Edits to a minibinder against a bacterial lysozyme

The target was a bacterial lysozyme: MKVRTAAVGISIAVLALFEGYRQIDYSDPVGIPTACFGHTETASLGTQRDLAGCENLLINDVRERQTIVLKYAKVPLNDNQLAALTSFVYNVGEGAYRDSTLLKKLNAGDYEGACKELSRWVFADGQKLRGLERRRAQEMKLCLSPPLFGP

The starting binder was: QPISFPAIFAQYATQPNTSDLKEAFRRQYREADDDDGDVGDDVIDRQFDIALRIVRRVFRLDQ

Structure prediction before any mutation:
Amino acid sequence: MKVRTAAVGISIAVLALFEGYRQIDYSDPVGIPTACFGHTETASLGTQRDLAGCENLLINDVRERQTIVLKYAKVPLNDNQLAALTSFVYNVGEGAYRDSTLLKKLNAGDYEGACKELSRWVFADGQKLRGLERRRAQEMKLCLSPPLFGP
Amino acid sequence: QPISFPAIFAQYATQPNTSDLKEAFRRQYREADDDDGDVGDDVIDRQFDIALRIVRRVFRLDQ
Repeated sequence: MKVRTAAVGISIAVLALFEGYRQIDYSDPVGIPTACFGHTETASLGTQRDLAGCENLLINDVRERQTIVLKYAKVPLNDNQLAALTSFVYNVGEGAYRDSTLLKKLNAGDYEGACKELSRWVFADGQKLRGLERRRAQEMKLCLSPPLFGP
Repeated sequence: QPISFPAIFAQYATQPNTSDLKEAFRRQYREADDDDGDVGDDVIDRQFDIALRIVRRVFRLDQ
């Protein structure tokens, strides 16, 4: 699948500006080893990474998650919508996205309804987290934003 | 419909002068984060500078 670089840049802005950076791999609230900006695939507790390594992980993860968004989307997405959903999938994973009411609404052509579904994804381990609320709000605002330089 | 800051950020990431963009991020950061009142501008600026470097790198790699 082709990567849409403008949307990758926007997704990285969402993640790097608002996701915490960790130099040493850590355990997230549910015990999953996690690196840098939230990378889990190769994380191991106690592993120290330099910033350049974290940047590489983020770029690769965002590109991969963008292809997952496009894999299941049956309607066109502008760069803002794609970037927001990529950030969402980065956080919640392919399975949750695939089975979501968000995707059902999106594929029915209900873009606004799909974007608003983001605000529901604010729980981890049964707890509403302020960090997820802030992140979903940024993603939803982006998802609803018109393309820059539109009429 | 308001324009999202991340979209603005990415649009202007390659400009040589990003001072106005950084100041806008500081304002947005402090407005959204009411439980870390003693986080200094240097911490906020570091997050901005990291994000800027990564976005610029992504756009360079696509050239």

Nothing was measured in a lab: every structure and every effect described here was a computed prediction.

Round 1. Isoleucine in place of Ala10, in the binder's first helix, was predicted to impair binding. It kept alanine's contact with target Ile10 and added target Gly9, which binder Phe59 stopped touching. A branched side chain may have crowded this spot against the target helix.

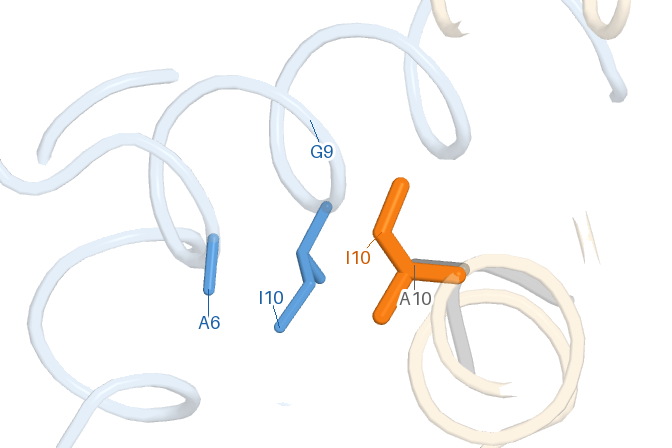
Isoleucine in place of Ala10 near target Ala6, Gly9 and Ile10, with the old side chain gray, the new one orange and target residues blue. Only one of the repeated predictions is pictured each time, with dashes for its possible hydrogen bonds; only those that persist from model to model count as bonds in the text.

Round 2. Leucine in place of Phe59, in the third helix, left predicted binding about the same, so the starting design remained the parent. The ring had rested on target Thr5 and Gly9, whereas leucine only grazed Thr5. Binder Val55 and Val58 gained contacts with target Ala13 and Ile12, respectively, perhaps compensating.

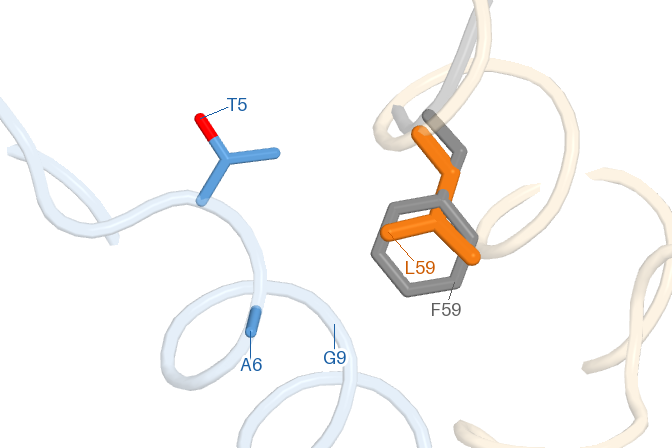
Leucine in place of Phe59, beside target Thr5, Ala6 and Gly9.

Round 3. Threonine in place of Ile3, in the N-terminal loop, was predicted to be harmless and was not kept. Isoleucine had lain against target Leu148, while threonine merely brushed target Lys141, Ser145 and Pro146. That hydrophobic contact seemed dispensable.

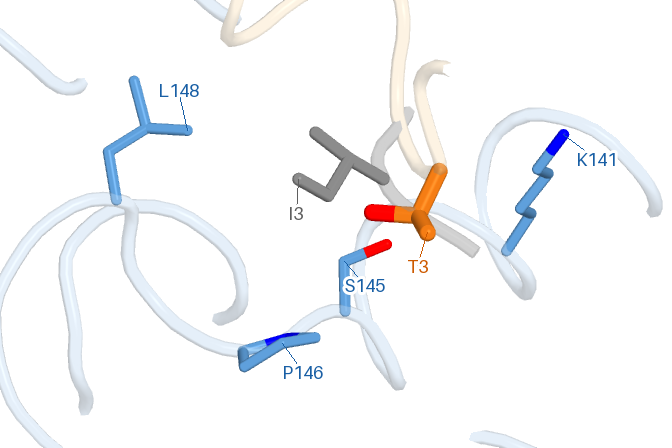
Threonine in place of Ile3, with target Lys141, Ser145, Pro146 and Leu148.

Round 4. With glutamate in place of Arg46, leucine in place of Ile54 and alanine in place of Phe59, all in the third helix, predicted binding was weaker. Position 46 hardly reached target Tyr21 either way. Leu54 kept target Ile12, Glu55 and Ile59 but lost Phe37 and Leu58, and Ala59 made no lasting contact. Binder Asp35 also lost its salt bridge to target Arg130. Thinner hydrophobic packing was a plausible cause, though no edit was isolated.

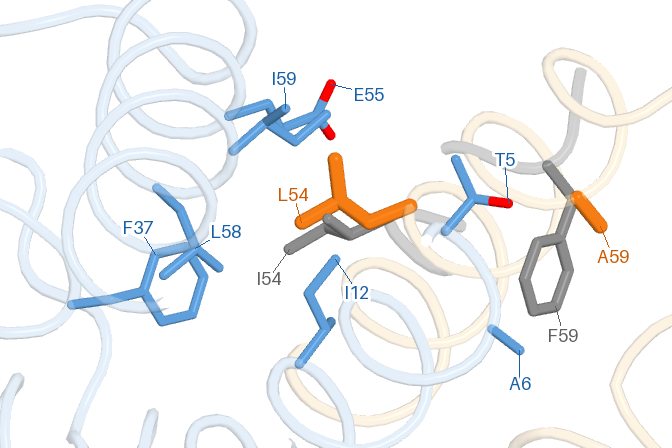
Leucine in place of Ile54 and alanine in place of Phe59, with target Thr5, Ile12, Phe37, Glu55, Leu58 and Ile59.

Round 5. Methionine in place of the N-terminal Gln1, with isoleucine in place of both Arg57 and Phe59 in the third helix, had a negative predicted effect. Met1 settled against target Leu144 and Pro146, but Ile59 scarcely reached target Thr5. Ile57 could form neither arginine's salt bridge to target Glu55 nor its hydrogen bond to Asn56, which may have contributed.

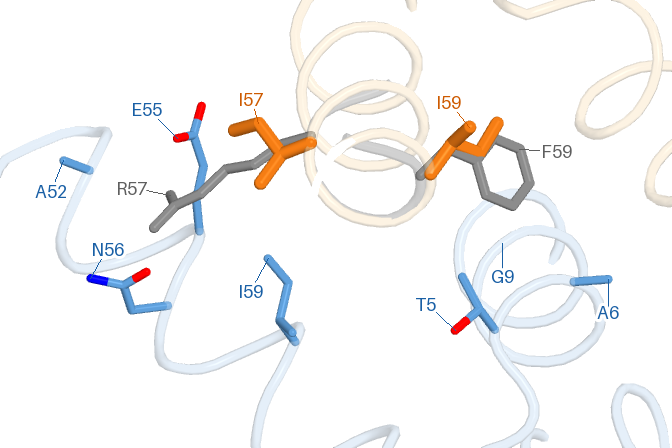
Isoleucine in place of Arg57 and Phe59, with target Thr5, Gly9, Glu55, Asn56 and Ile59.

Round 6. Asparagine in place of Pro2 and alanine in place of Ser4, in the N-terminal loop, plus glutamine in place of Asp33 in the second helix, were predicted to improve binding. All three passed into the new parent. Both loop positions kept their backbone hydrogen bonds to target Ser145, and Ala4 still lay against target Lys141 and Leu142. Asp33 had made no stable contact, but Gln33 hydrogen-bonded to the backbone of target Leu17, as an amide donor can. Binder Phe25 and Tyr29 gained packing on target Ala16 and Leu17, respectively, while binder Phe9 and Gln47 let go of Leu17. The second helix may have seated better, but the credit belonged to the set.

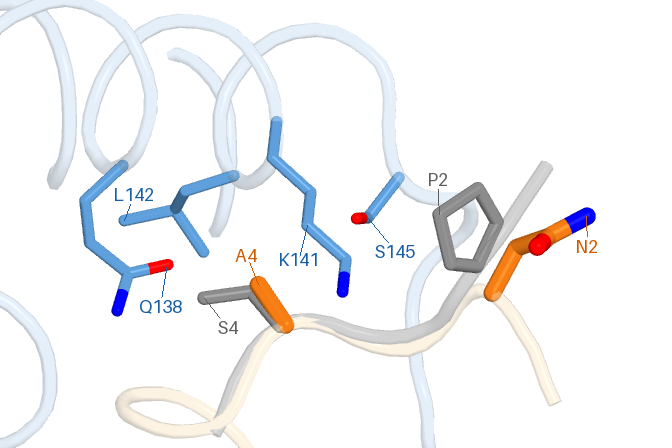
Alanine in place of Ser4 and asparagine in place of Pro2, with target Gln138, Lys141, Leu142 and Ser145.

Round 7. Isoleucine in place of Tyr29, in the second helix, was predicted to be harmful. Both side chains touched target Leu17, but hydrogen bonds from binder Ala32 to target Arg134 and from binder Gln47 to target Glu19 disappeared. The larger tyrosine may have helped position its neighbors.

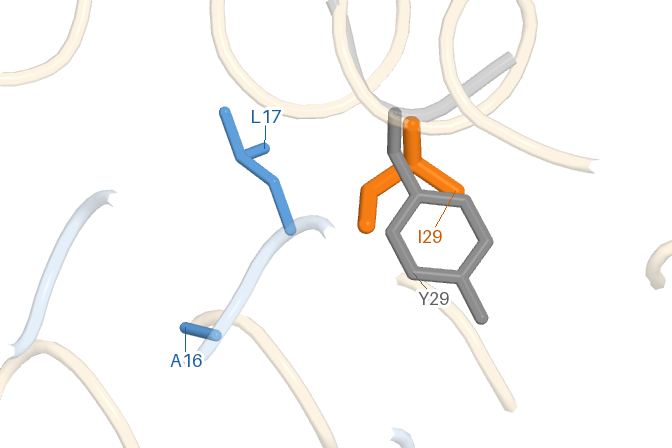
Isoleucine in place of Tyr29, beside target Ala16 and Leu17.

Round 8. Glutamate in place of Arg46, in the third helix, had a neutral predicted effect and was not kept. Arginine had leaned on target Tyr21 in this parent, and glutamate made no lasting contact. Tolerance of a charge reversal suggested a peripheral position, and pointed to the other two edits in round 4.

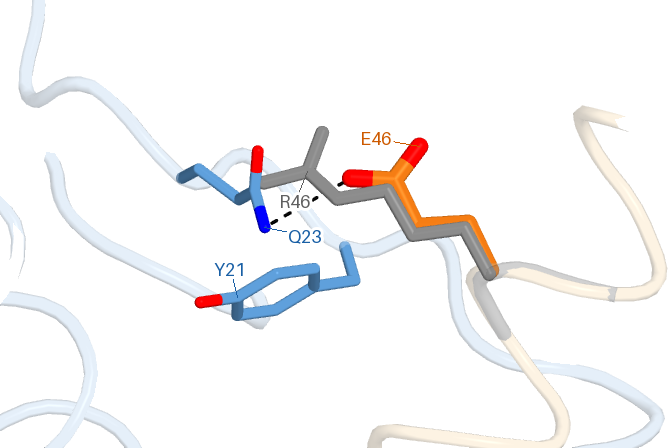
Glutamate in place of Arg46, near target Tyr21 and Gln23.

Round 9. Valine in place of Ala7 in the first helix, with glycine in place of Phe25 and phenylalanine in place of Tyr29 in the second, made predicted binding much weaker. The old residues had touched target Leu148, Ala16 and Leu17, but the variant could not be placed reliably enough to read new contacts. Trading a large ring for helix-destabilizing glycine was a reasonable, unproven suspect.

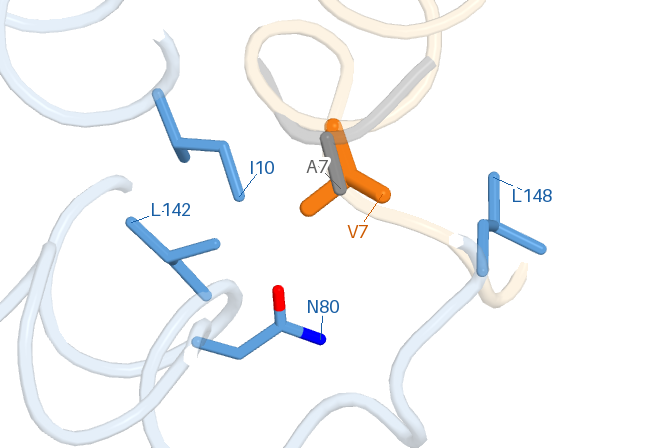
Valine in place of Ala7, with target Ile10, Asn80, Leu142 and Leu148.

Round 10. Tyrosine in place of Ala10 in the first helix, with threonine in place of Arg46 and lysine in place of Arg53 in the third, was predicted to impair binding. Tyr10 spread from target Ile10 onto Ala6, Gly9 and Phe149, while binder Phe59 lost target Thr5 and Gly9, suggesting crowding as in round 1. Thr46 left target Tyr21. Lys53, though still positive, lost arginine's salt bridge to target Glu55 and its packing on Leu51. These effects could not be separated.

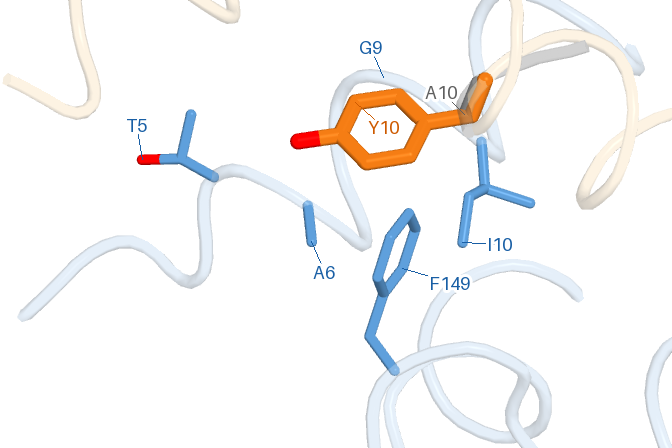
Tyrosine in place of Ala10, with target Thr5, Ala6, Gly9, Ile10 and Phe149.

Round 11. For tryptophan in place of Gln28 in the second helix, with isoleucine in place of Ala51 and valine in place of Phe59 in the third, the predicted effect was strongly negative. Trp28 gained packing on target Leu17 and a hydrogen bond to Gln138, and Ile51 pressed on target Ala13 and Ala16. Val59 only skimmed target Thr5. Binder Phe5, Pro6 and Phe25 lost their respective contacts with target Leu17, Ala13 and Ala16, so the added bulk may have displaced existing packing.

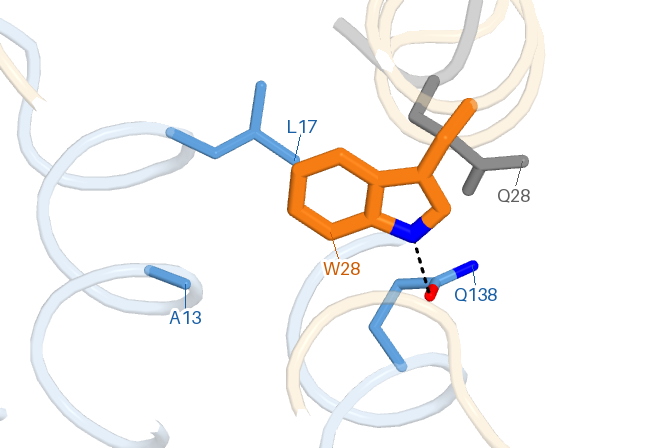
Tryptophan in place of Gln28, with target Ala13, Leu17 and Gln138.

Round 12. Tryptophan in place of both Ala4 in the N-terminal loop and Gln33 in the second helix, plus valine in place of Ile50 in the third, was predicted to be very harmful. Trp4 lost target Leu142 and the backbone hydrogen bond to Ser145, perhaps being too large to sit close. Trp33 kept the bond to target Leu17 and added Phe18, while the shorter Val50 lost target Tyr21. Binder Asp34 also lost its salt bridge to target Arg130. No single edit could be blamed.

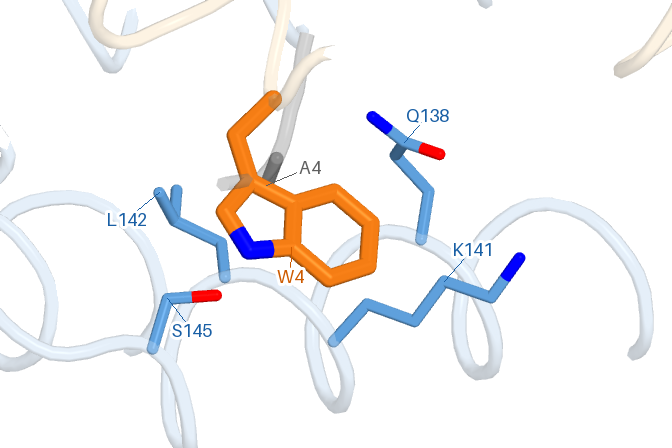
Tryptophan in place of Ala4, with target Gln138, Lys141, Leu142 and Ser145.

Round 13. With methionine in place of Gln33, in the second helix, predicted binding was weaker. The hydrogen bond to the backbone of target Leu17 vanished, leaving only a faint contact with target Arg134. Methionine is similar in length but has no side-chain donor, so this lone edit suggested that the bond mattered.

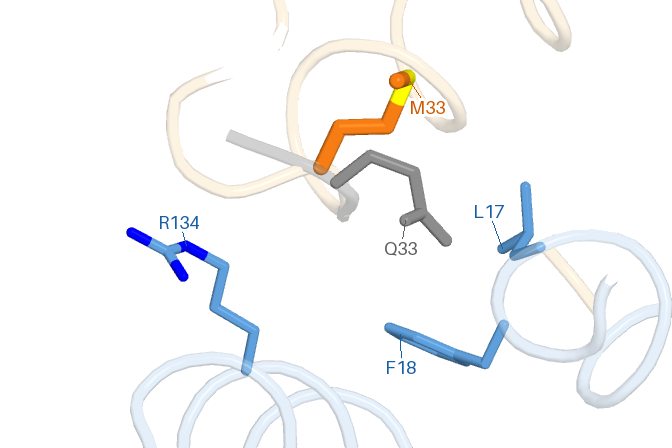
Methionine in place of Gln33, with target Leu17, Phe18 and Arg134.

Round 14. Methionine in place of Phe5 in the first helix, proline in place of Ala32 in the second and histidine in place of Asp34 in the following loop were predicted to impair binding severely. Position 5 shifted from target Leu17 to Phe18. Pro32 lost alanine's packing on both and its backbone hydrogen bond to target Arg134. His34 touched target Phe18 and Arg134 without aspartate's salt bridges. Binder Phe25, Tyr29 and Gln33 lost contacts too, consistent with proline distorting their helix, though it was not tested alone.

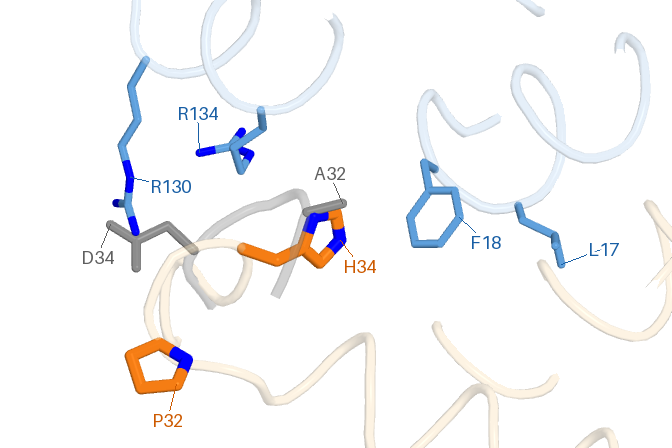
Histidine in place of Asp34 and proline in place of Ala32, with target Leu17, Phe18, Arg130 and Arg134.

Round 15. Tryptophan in place of Glu31, in the second helix, was predicted to be helpful, and this design became the parent. Glutamate had hardly touched target Arg134. Trp31 lay against it and made a backbone hydrogen bond to it, while binder Ala32 lost its own. A broad aromatic ring suits arginine's long chain and flat, charged tip, which may explain the gain.

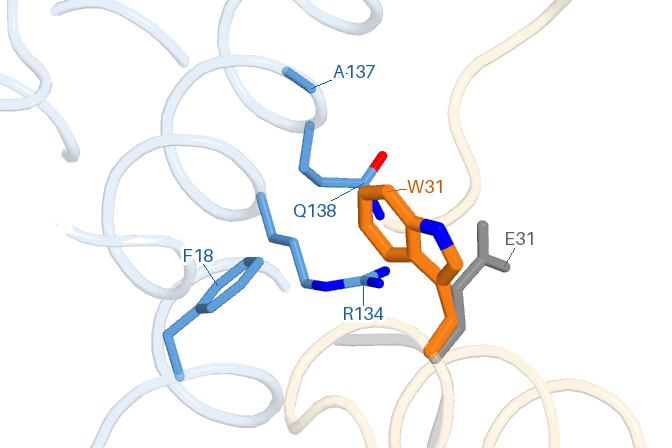
Tryptophan in place of Glu31, with target Phe18, Arg134, Ala137 and Gln138.

Round 16. Methionine in place of Asp34, in the loop after the second helix, left predicted binding essentially unchanged and was not kept. It retained packing on target Arg134 but gave up salt bridges to Arg130 and Arg134. Neighboring binder Asp35 took over both, probably masking the loss.

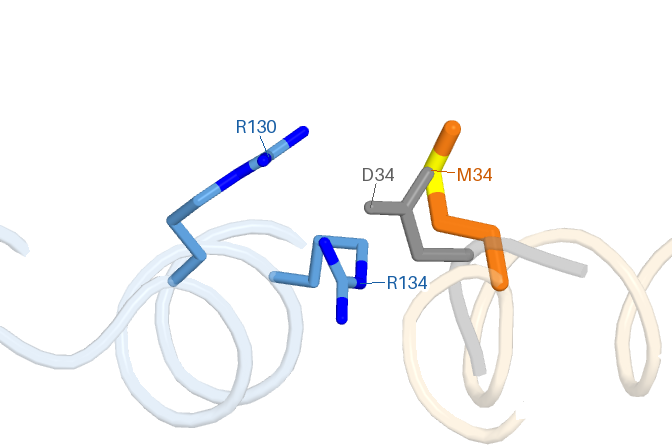
Methionine in place of Asp34, beside target Arg130 and Arg134.

Round 17. Tyrosine in place of both Asn2 in the N-terminal loop and Phe9 in the first helix, with methionine in place of Gln33 in the second, gave far weaker predicted binding. Tyr2 exchanged asparagine's hydrogen bond to target Lys141 for packing, and Tyr9 stayed on target Ala13. Met33 touched target Phe18 but again lost the bond to Leu17. The drop exceeded that in round 13, hinting at an added cost from the tyrosines, although the parent differed.

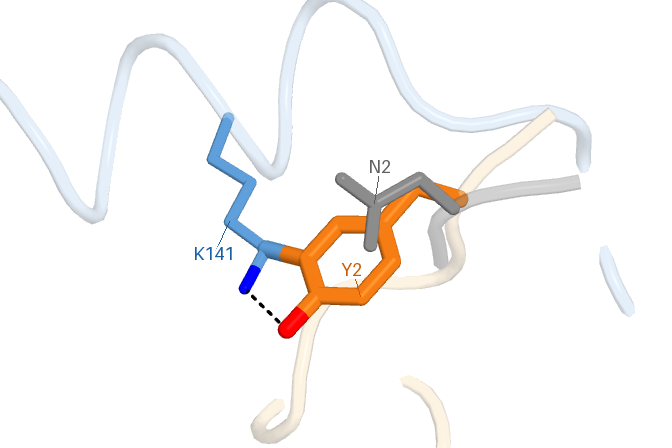
Tyrosine in place of Asn2, beside target Lys141.

Round 18. Leucine in place of Pro6, in the first helix, had a strongly negative predicted effect. It kept target Ala13 and Val14 and exchanged Gln138 for Leu17. Binder Asn2 lost its hydrogen bond to target Lys141, and binder Ile3 moved from target Pro146 and Leu148 to Lys141. Compact, rigid proline probably fitted the site and set the path of the preceding loop.

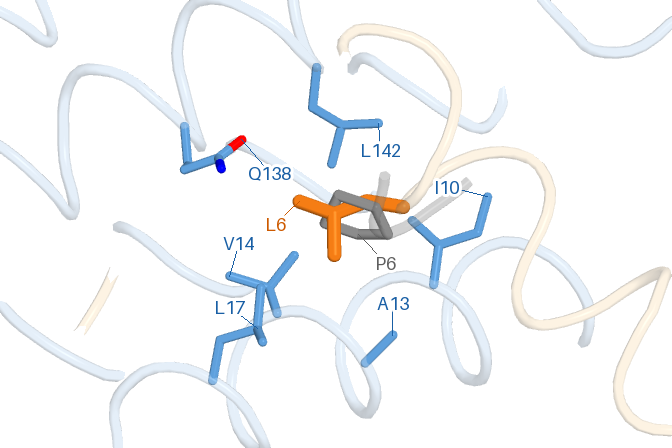
Leucine in place of Pro6, with target Ile10, Ala13, Val14, Leu17, Gln138 and Leu142.

The best design came from round 15 and carried Asn2, Ala4, Trp31 and Gln33. Its interface was modelled with confidence, and its predicted binding was much stronger than the starting design's.

Its sequence was: QNIAFPAIFAQYATQPNTSDLKEAFRRQYRWAQDDDGDVGDDVIDRQFDIALRIVRRVFRLDQ

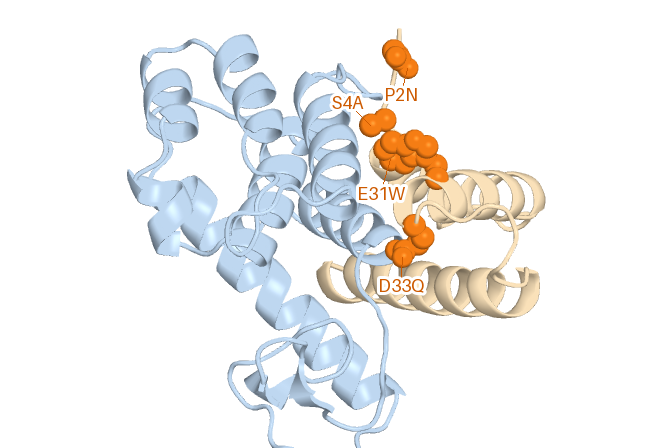
The final complex, with the target pale blue, the binder pale orange and side chains that differ from the start as orange spheres.

The predictions favored close packing along the target helix from Thr5 to Phe18, with polar partners around it. Single edits gave the firmest guidance for the binder: proline at 6 against target Ala13 and Val14, a small residue at 10 against target Ile10, tyrosine at 29 on target Leu17, tryptophan at 31 on target Arg134, and a hydrogen-bond donor such as glutamine at 33 for the backbone of target Leu17.

Combined edits suggested, less firmly, keeping binder Ala4 close to target Leu142 and Ser145, Phe25 on target Ala16 and Leu17, Ile50 and Ile54 on target Phe37, and Arg53 and Arg57 paired with target Glu55. An acid at binder position 34 or 35 suited target Arg130 and Arg134. The binder tolerated threonine at 3, glutamate at 46 and leucine at 59. The predictions argued against extra bulk at binder positions 6 and 10, and more tentatively at 4 and 51, and against glycine or proline in the second helix, where the parent's packing on target Leu17 lay.